User: The target is a YpoC-like domain-containing protein, and the binder is a nanobody, numbered sequentially along its chain.

Target: MDNDKIISDITEKWNARKEHLTSLFRNRDKSAVKVPMDEAIDAFLTFLFVMNGKRRPDKEIFQDDLIGLEYKPINLDERLSFILKKPNQYHSFVQLNELYLELLKLYAKMKIRKYKK

Starting binder: QVQLVESGGGLVQPGGSLRLSCAASGFSISGKSMIWVRQAPGKGPEWIAYIGAGGTTIRDDSTKGRFTISRDNAKNTLYLQMTSLKPEDTALYYCARFSFTNPLSSYRGPGTQVTVSS

Predicted starting complex, target first:
């Protein structure tokens, strides 16, 4: 599948999940947020590897797997570990949204470099 | 031959202290994210302390201020200093290499038992 298509699909799903999660947290339905948060975190990891032109590891992803990625948010390993500690907390959702925004910004910069004269 | 082996558990009175060790072999803990996890009988696993590749630590709120994670890269050993121990801290304690896809990681040791009882 085309990498740009994969990233577009993840972005569309994130926009929908973001609205859904916002509603769930507003209604204090923390039991319902875990699955959407887990799915959003998983999709973020796919986005990260795909935009760097790398295969996502089939097994577990460790800090070493992030070292070779040229385009990644700062302090990514520590920020993801905070989110994974309590993925059903509103603060974790806020941090995840920040990570998505940063990755989208990096992706836009990468695409601009592809079209330089 | 990646291996983690915990030690330093035992029976201790409430209010006591223990220092757990986790000796790593087959890989270097330097520059790796590492975690301590505990599991009490009949309960799910609970991660209680994390140390990142850069040395940043994250602690579980319930143990904040009582448990301190650290490492000695020269000895390839992770530590958990526990103070002011309570009966609810009774559990099997193990260390693990932190995984972003499985936070309770398959790279773990067999654990060391900590029992807090008067």
């Amino acid at each position: 599948m085309d990498n740009d298509k994969i990233i577009s699909d993840i972005t569309e799903k994130w926009n929908a999940r973001k609205e859904h999660l916002t509603s769930l947290f507003r209604n204090r339905d923390k039991s319902a947020v875990k699955v959407p948060m887990d799915e959003a975190i998983d999709a973020f990891l796919t986005f990260l590897f795909v935009m760097n032109g790398k295969r996502r590891p089939d097994k577990e992803i460790f800090q070493d797997d992030l070292i070779g990625l040229e385009y990644k948010p700062i302090n990514l390993d520590e920020r993801l570990s905070f989110i994974l500690k309590k993925p059903n907390q509103y603060h974790s959702f806020v941090q995840l949204n920040e990570l998505y925004l940063e990755l989208l910004k990096l992706y836009a910069k990468m695409k601009i470099r592809k079209y330089k004269k | 031959q990646v291996q983690l082996v915990e030690s330093g558990g035992g029976l201790v009175q409430p209010g006591g202290s223990l220092r757990l060790s986790c000796a790593a072999s087959g890989f270097s803990i330097s520059g790796k994210s590492m975690i301590w996890v505990r599991q009490a009988p009949g309960k799910g696993p609970e991660w209680i302390a994390y140390i990142g590749a850069g040395g940043t630590t994250i602690r579980d709120d319930s143990t904040k201020g009582r448990f301190t994670i650290s490492r000695d890269n020269a000895k390839n050993t992770l530590y958990l200093q526990m103070t002011s121990l309570k009966p609810e801290d009774t559990a099997l304690y193990y260390c693990a290499r932190f995984s972003f896809t499985n936070p309770l990681s398959s790279y773990r040791g067999p654990g060391t038992q900590v029992t807090v009882s008067s």

Model: All structures and outcomes here are model predictions, untested by experiment.

User: Sort the binder replacement tyrosine 50 to phenylalanine: stronger binder, weaker binder, or no change?

Model: A stronger binder is predicted, and it becomes the running best. In CDR2, Tyr50 hydrogen-bonds to target Ser81. Phe50 gives up that bond but lies against target Asp77 and Glu78 as well as Ser81. Losing the hydroxyl may let the ring settle better on this helix.

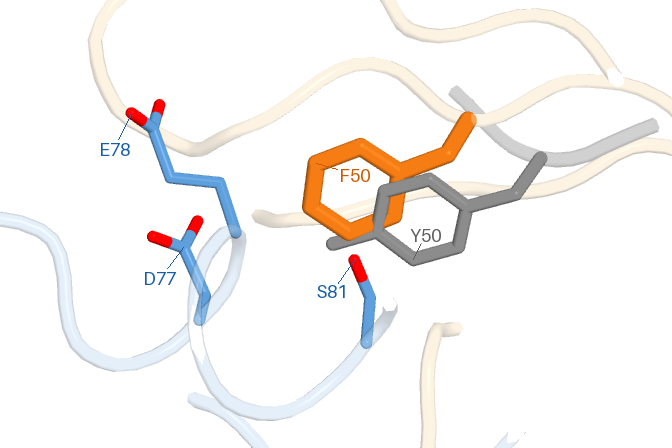
Tyrosine 50 to phenylalanine, with the old side chain gray, the new one orange, and target Asp77, Glu78 and Ser81 blue. Each close-up shows one of several predicted models, with close polar atoms joined by dashes; a bond that most other predictions lack is treated as absent in the text.

User: Classify alanine 53 to histidine with phenylalanine 100 to glutamate: enhancing, neutral, or detrimental?

Model: Severely detrimental to predicted affinity, with no reliable pose. In the running best, the Ala53 backbone in CDR2 bonds to target Asp77, while Phe100 in CDR3 nestles among target Ile61, Phe62, Leu66, Leu76 and Leu80. A charge probably suits that greasy pocket poorly, though this step cannot separate the two replacements.

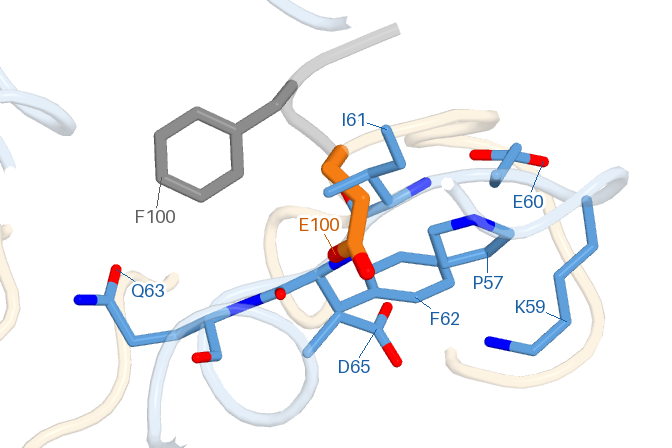
Phenylalanine 100 to glutamate, overlaid on the earlier pose near target Glu60, Ile61, Phe62 and Gln63.

User: Does serine 105 to valine bring stronger binding than the running best?

Model: No, predicted binding weakens. Ser105 in CDR3 grazes target Glu60 and Phe62, whereas valine makes no lasting contact. Binder Lys32 also loses its salt bridge to target Asp64, so the cost may be indirect.

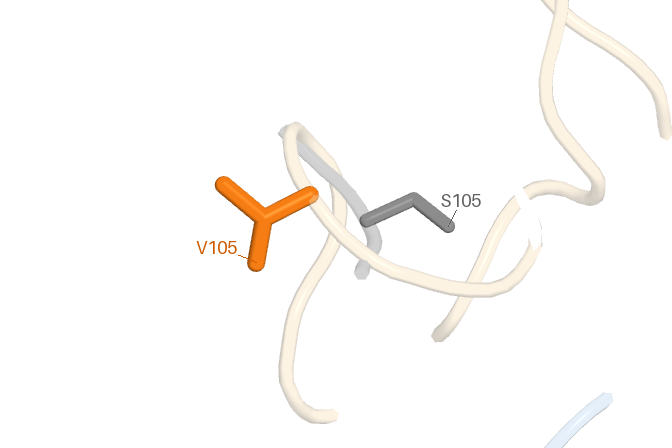
Serine 105 to valine, with the old binder overlaid on the new pose and no target residue near enough to draw.

User: I'm curious whether glycine 54 to lysine with proline 103 to tyrosine holds the target more firmly.

Model: Yes, more firmly in the model, and both carry forward. In CDR2, Lys54 brushes target Ile74 and Asn75, where glycine has no stable contact. In CDR3, Pro103 rests on target Leu84, while Tyr103 only skims Leu84 and Lys85. These light contacts do not clearly explain the gain, and neither replacement can take sole credit.

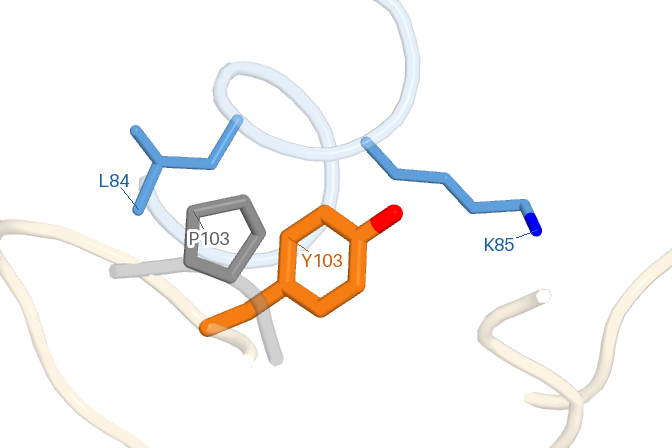
Proline 103 to tyrosine beside target Leu84 and Lys85.

User: Which bin fits phenylalanine 100 to asparagine: stronger, weaker, or no change?

Model: A far weaker binder is predicted. Asn100 keeps the backbone hydrogen bond to target Ile61 and adds bonds to Ile61 and Asp77, but loses the ring's contact with target Phe62, Gln63, Leu66 and Leu76. Polar bonds apparently cannot make up for an underfilled pocket.

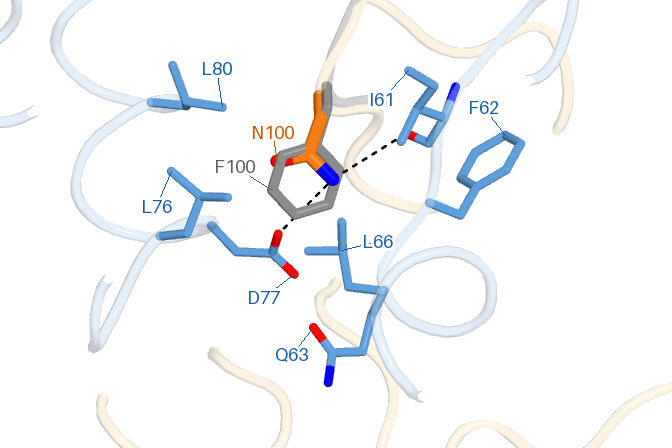
Phenylalanine 100 to asparagine among target Ile61, Leu66, Asp77 and Leu80.

User: Is phenylalanine 100 to tyrosine enhancing, neutral, or detrimental?

Model: Detrimental, by prediction. Tyr100 retains the ring's contacts and also reaches target Leu45, but binder Ser33 and Ala53 lose contacts with target Gln63. The pocket may accommodate a hydroxyl only at the expense of the surrounding fit.

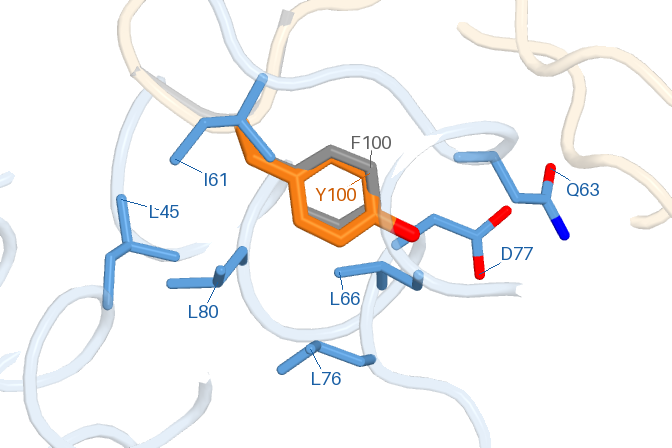
Phenylalanine 100 to tyrosine among target Leu45, Ile61, Leu66 and Leu80.

User: Does leucine 104 to phenylalanine strengthen binding?

Model: Yes, stronger binding is predicted, making this the running best. Leu104 in CDR3 hardly reaches target Glu60, and Phe104 has no consistent partner, so its own contacts do not explain the gain. Framework Trp47 gains a hydrogen bond to target Ser81, perhaps reflecting a shift in how the binder sits.

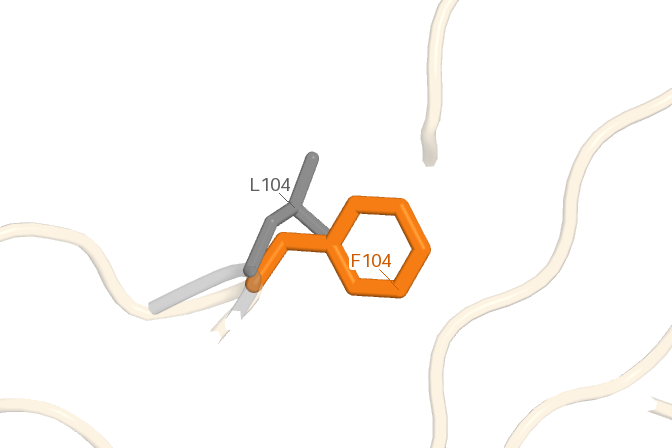
Leucine 104 to phenylalanine, with no target residue near enough to draw.

User: Would threonine 101 to asparagine with serine 105 to arginine leave the target more firmly bound?

Model: No, less firmly in the model. In CDR3, Asn101 keeps threonine's contact with target Ile61 and adds bonds to the backbone of Lys59 and Ile61. Arg105 loses the contact serine now makes with target Phe62. The salt bridge from binder Arg97 to target Asp64 also disappears. Either replacement could be responsible.

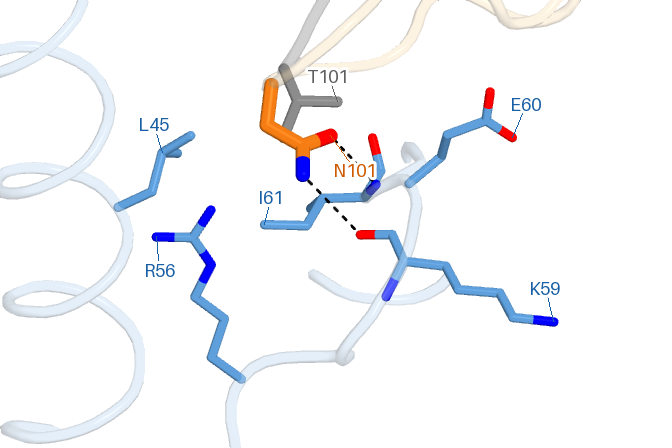
Threonine 101 to asparagine near target Lys59, Glu60 and Ile61.

User: Sort glycine 31 to asparagine: stronger, weaker, or no change?

Model: Essentially no change is predicted, so the running best keeps glycine. Either residue at this CDR1 position only grazes target Gln63, suggesting that it contributes little.

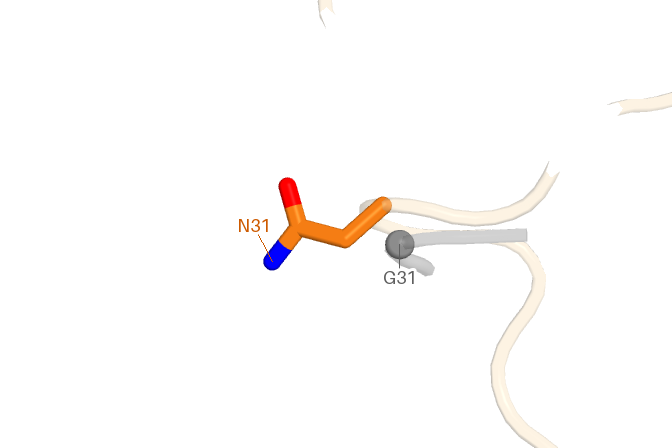
Glycine 31 to asparagine, with no target residue near enough to draw.

User: Classify lysine 32 to isoleucine with arginine 97 to glycine: enhancing, neutral, or detrimental?

Model: Strongly detrimental in the prediction, which yields no dependable pose. Lys32 in CDR1 and Arg97 in CDR3 both form salt bridges with target Asp64, and Arg97 also leans on target Phe62. Removing both positive charges plausibly removes an anchor, though each one's share is unknown.

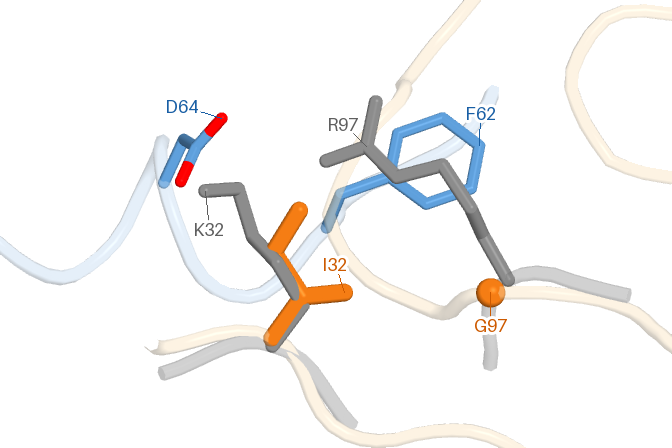
Lysine 32 to isoleucine and arginine 97 to glycine, overlaid on the earlier pose beside target Phe62 and Asp64.

User: Does arginine 97 to lysine with phenylalanine 98 to tyrosine give stronger binding?

Model: No, modelled binding weakens. Lys97 preserves the contacts with target Phe62 and Asp64. Its neighbour Tyr98 bonds to the backbone of target Ser81 but loses phenylalanine's contact with Asp77 and Leu84. That loss may matter, but this step isolates neither replacement.

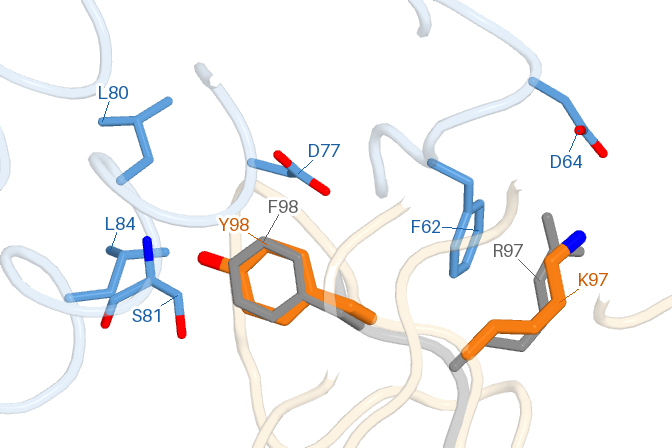
Arginine 97 to lysine and phenylalanine 98 to tyrosine near target Phe62, Asp64, Ser81 and Leu84.

User: I wonder whether serine 105 to asparagine holds the target more firmly.

Model: No, less firmly, as computed. The side chain trades target Phe62 for Glu60, and binder Ser106 loses both hydrogen bonds to that glutamate. Taken with the valine and arginine steps, this suggests that the loop prefers a small serine here.

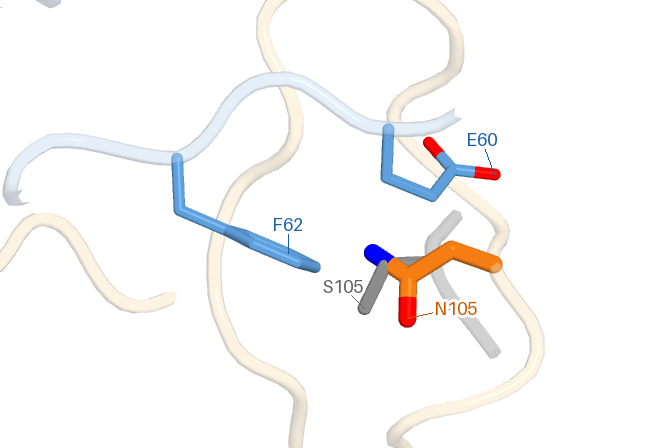
Serine 105 to asparagine beside target Glu60 and Phe62.

User: Is serine 99 to tyrosine a stronger binder, a weaker one, or no change?

Model: A much weaker one is expected. Ser99 in CDR3 hydrogen-bonds to target Glu60. Tyrosine instead presses against Glu60 and Phe62, and binder Ser105 loses touch with the latter. The ring probably crowds a spot suited to a short polar group.

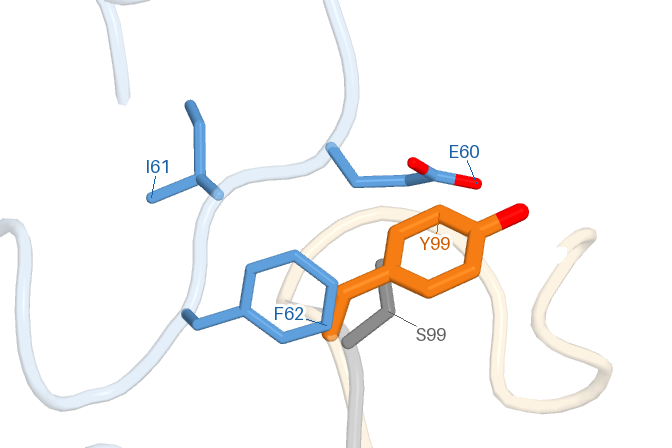
Serine 99 to tyrosine near target Glu60, Ile61 and Phe62.

User: How would you classify the effect of phenylalanine 100 to histidine?

Model: Highly detrimental to predicted affinity. His100 adds hydrogen bonds to target Ile61 and Asp77 but no longer lies against Gln63 or Leu76. As with asparagine, a smaller, more polar side chain seems a poor match for this leucine-lined pocket.

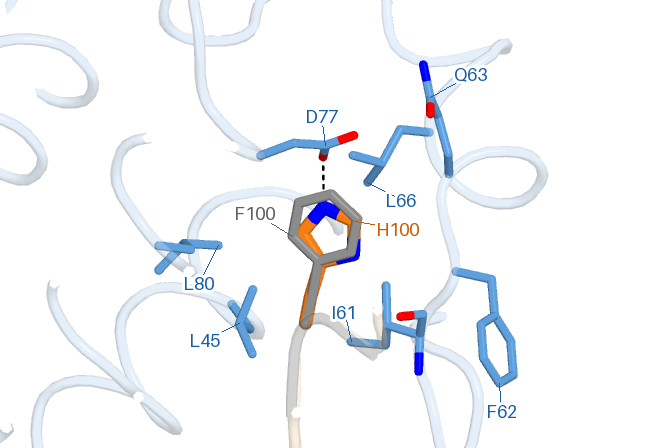
Phenylalanine 100 to histidine among target Ile61, Leu66, Asp77 and Leu80.

User: Does tyrosine 103 to serine bind more strongly than the running best?

Model: No, predicted binding weakens. In the running best, Tyr103 rests on target Leu84, whereas serine bonds to target Glu60 instead. Covering the nonpolar leucine appears to be worth more than another polar bond.

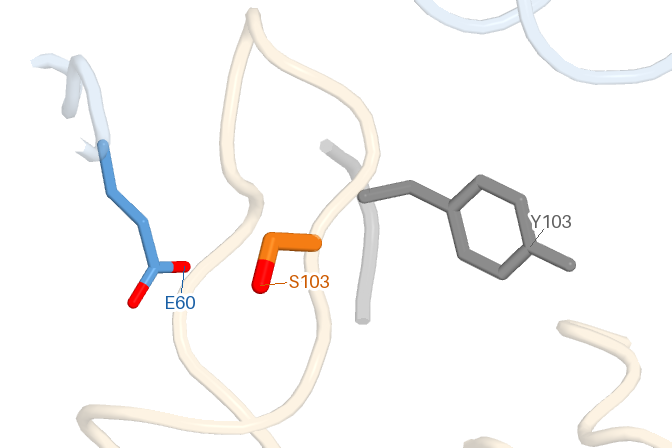
Tyrosine 103 to serine near target Glu60, with the old binder overlaid on the new pose.

User: I'm curious whether serine 99 to valine leaves the target more firmly bound.

Model: No, less firmly in the model. Val99 touches target Glu60 and Phe62, but its side chain cannot form serine's hydrogen bond to Glu60. Tyrosine loses that bond too, and its greater bulk may explain its larger penalty.

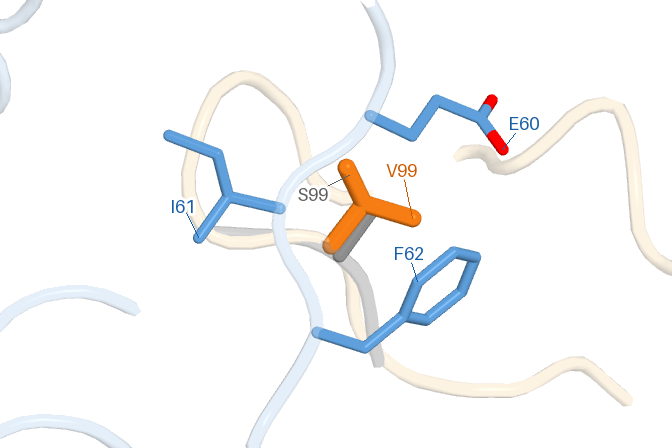
Serine 99 to valine near target Glu60, Ile61 and Phe62.

User: Which design is best overall, and what does this target want?

Model: The best combines tyrosine 50 to phenylalanine, glycine 54 to lysine, proline 103 to tyrosine and leucine 104 to phenylalanine. It is predicted to bind far better than the starting design, with a confidently modelled interface.

Final binder: QVQLVESGGGLVQPGGSLRLSCAASGFSISGKSMIWVRQAPGKGPEWIAFIGAKGTTIRDDSTKGRFTISRDNAKNTLYLQMTSLKPEDTALYYCARFSFTNYFSSYRGPGTQVTVSS

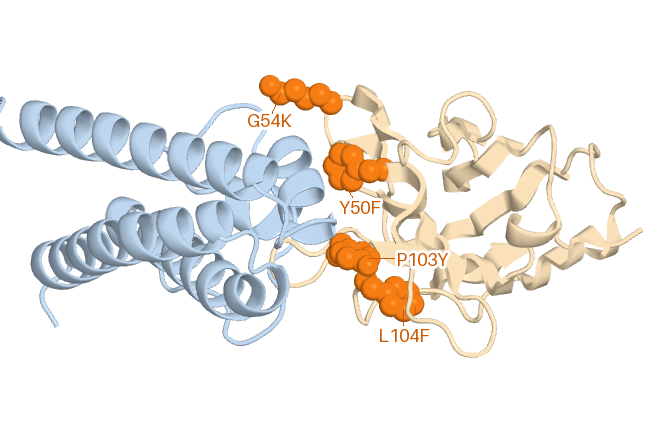
The final complex, with the target pale blue, the binder pale orange and the changed side chains as orange spheres.

The predictions favor binder Phe100 in the pocket lined by target Ile61, Leu66, Leu76 and Leu80, with its backbone bonded to Ile61. They also favor aromatic rings along the target helix from Asp77 to Leu84, supplied by binder Phe50, Phe98 and Tyr103. Around that core, they favor positive side chains at binder positions 32 and 97 facing target Asp64, and small serines at 99, 105 and 106 beside target Glu60 and Phe62. Binder Lys54 and Phe104 are retained, though their roles remain unclear.

The changes to avoid, by these predictions, are polar groups at binder position 100, larger side chains at 99 or 105, and removal of both charges facing target Asp64. Extra hydrogen bonds seldom appear to repay lost nonpolar contact here.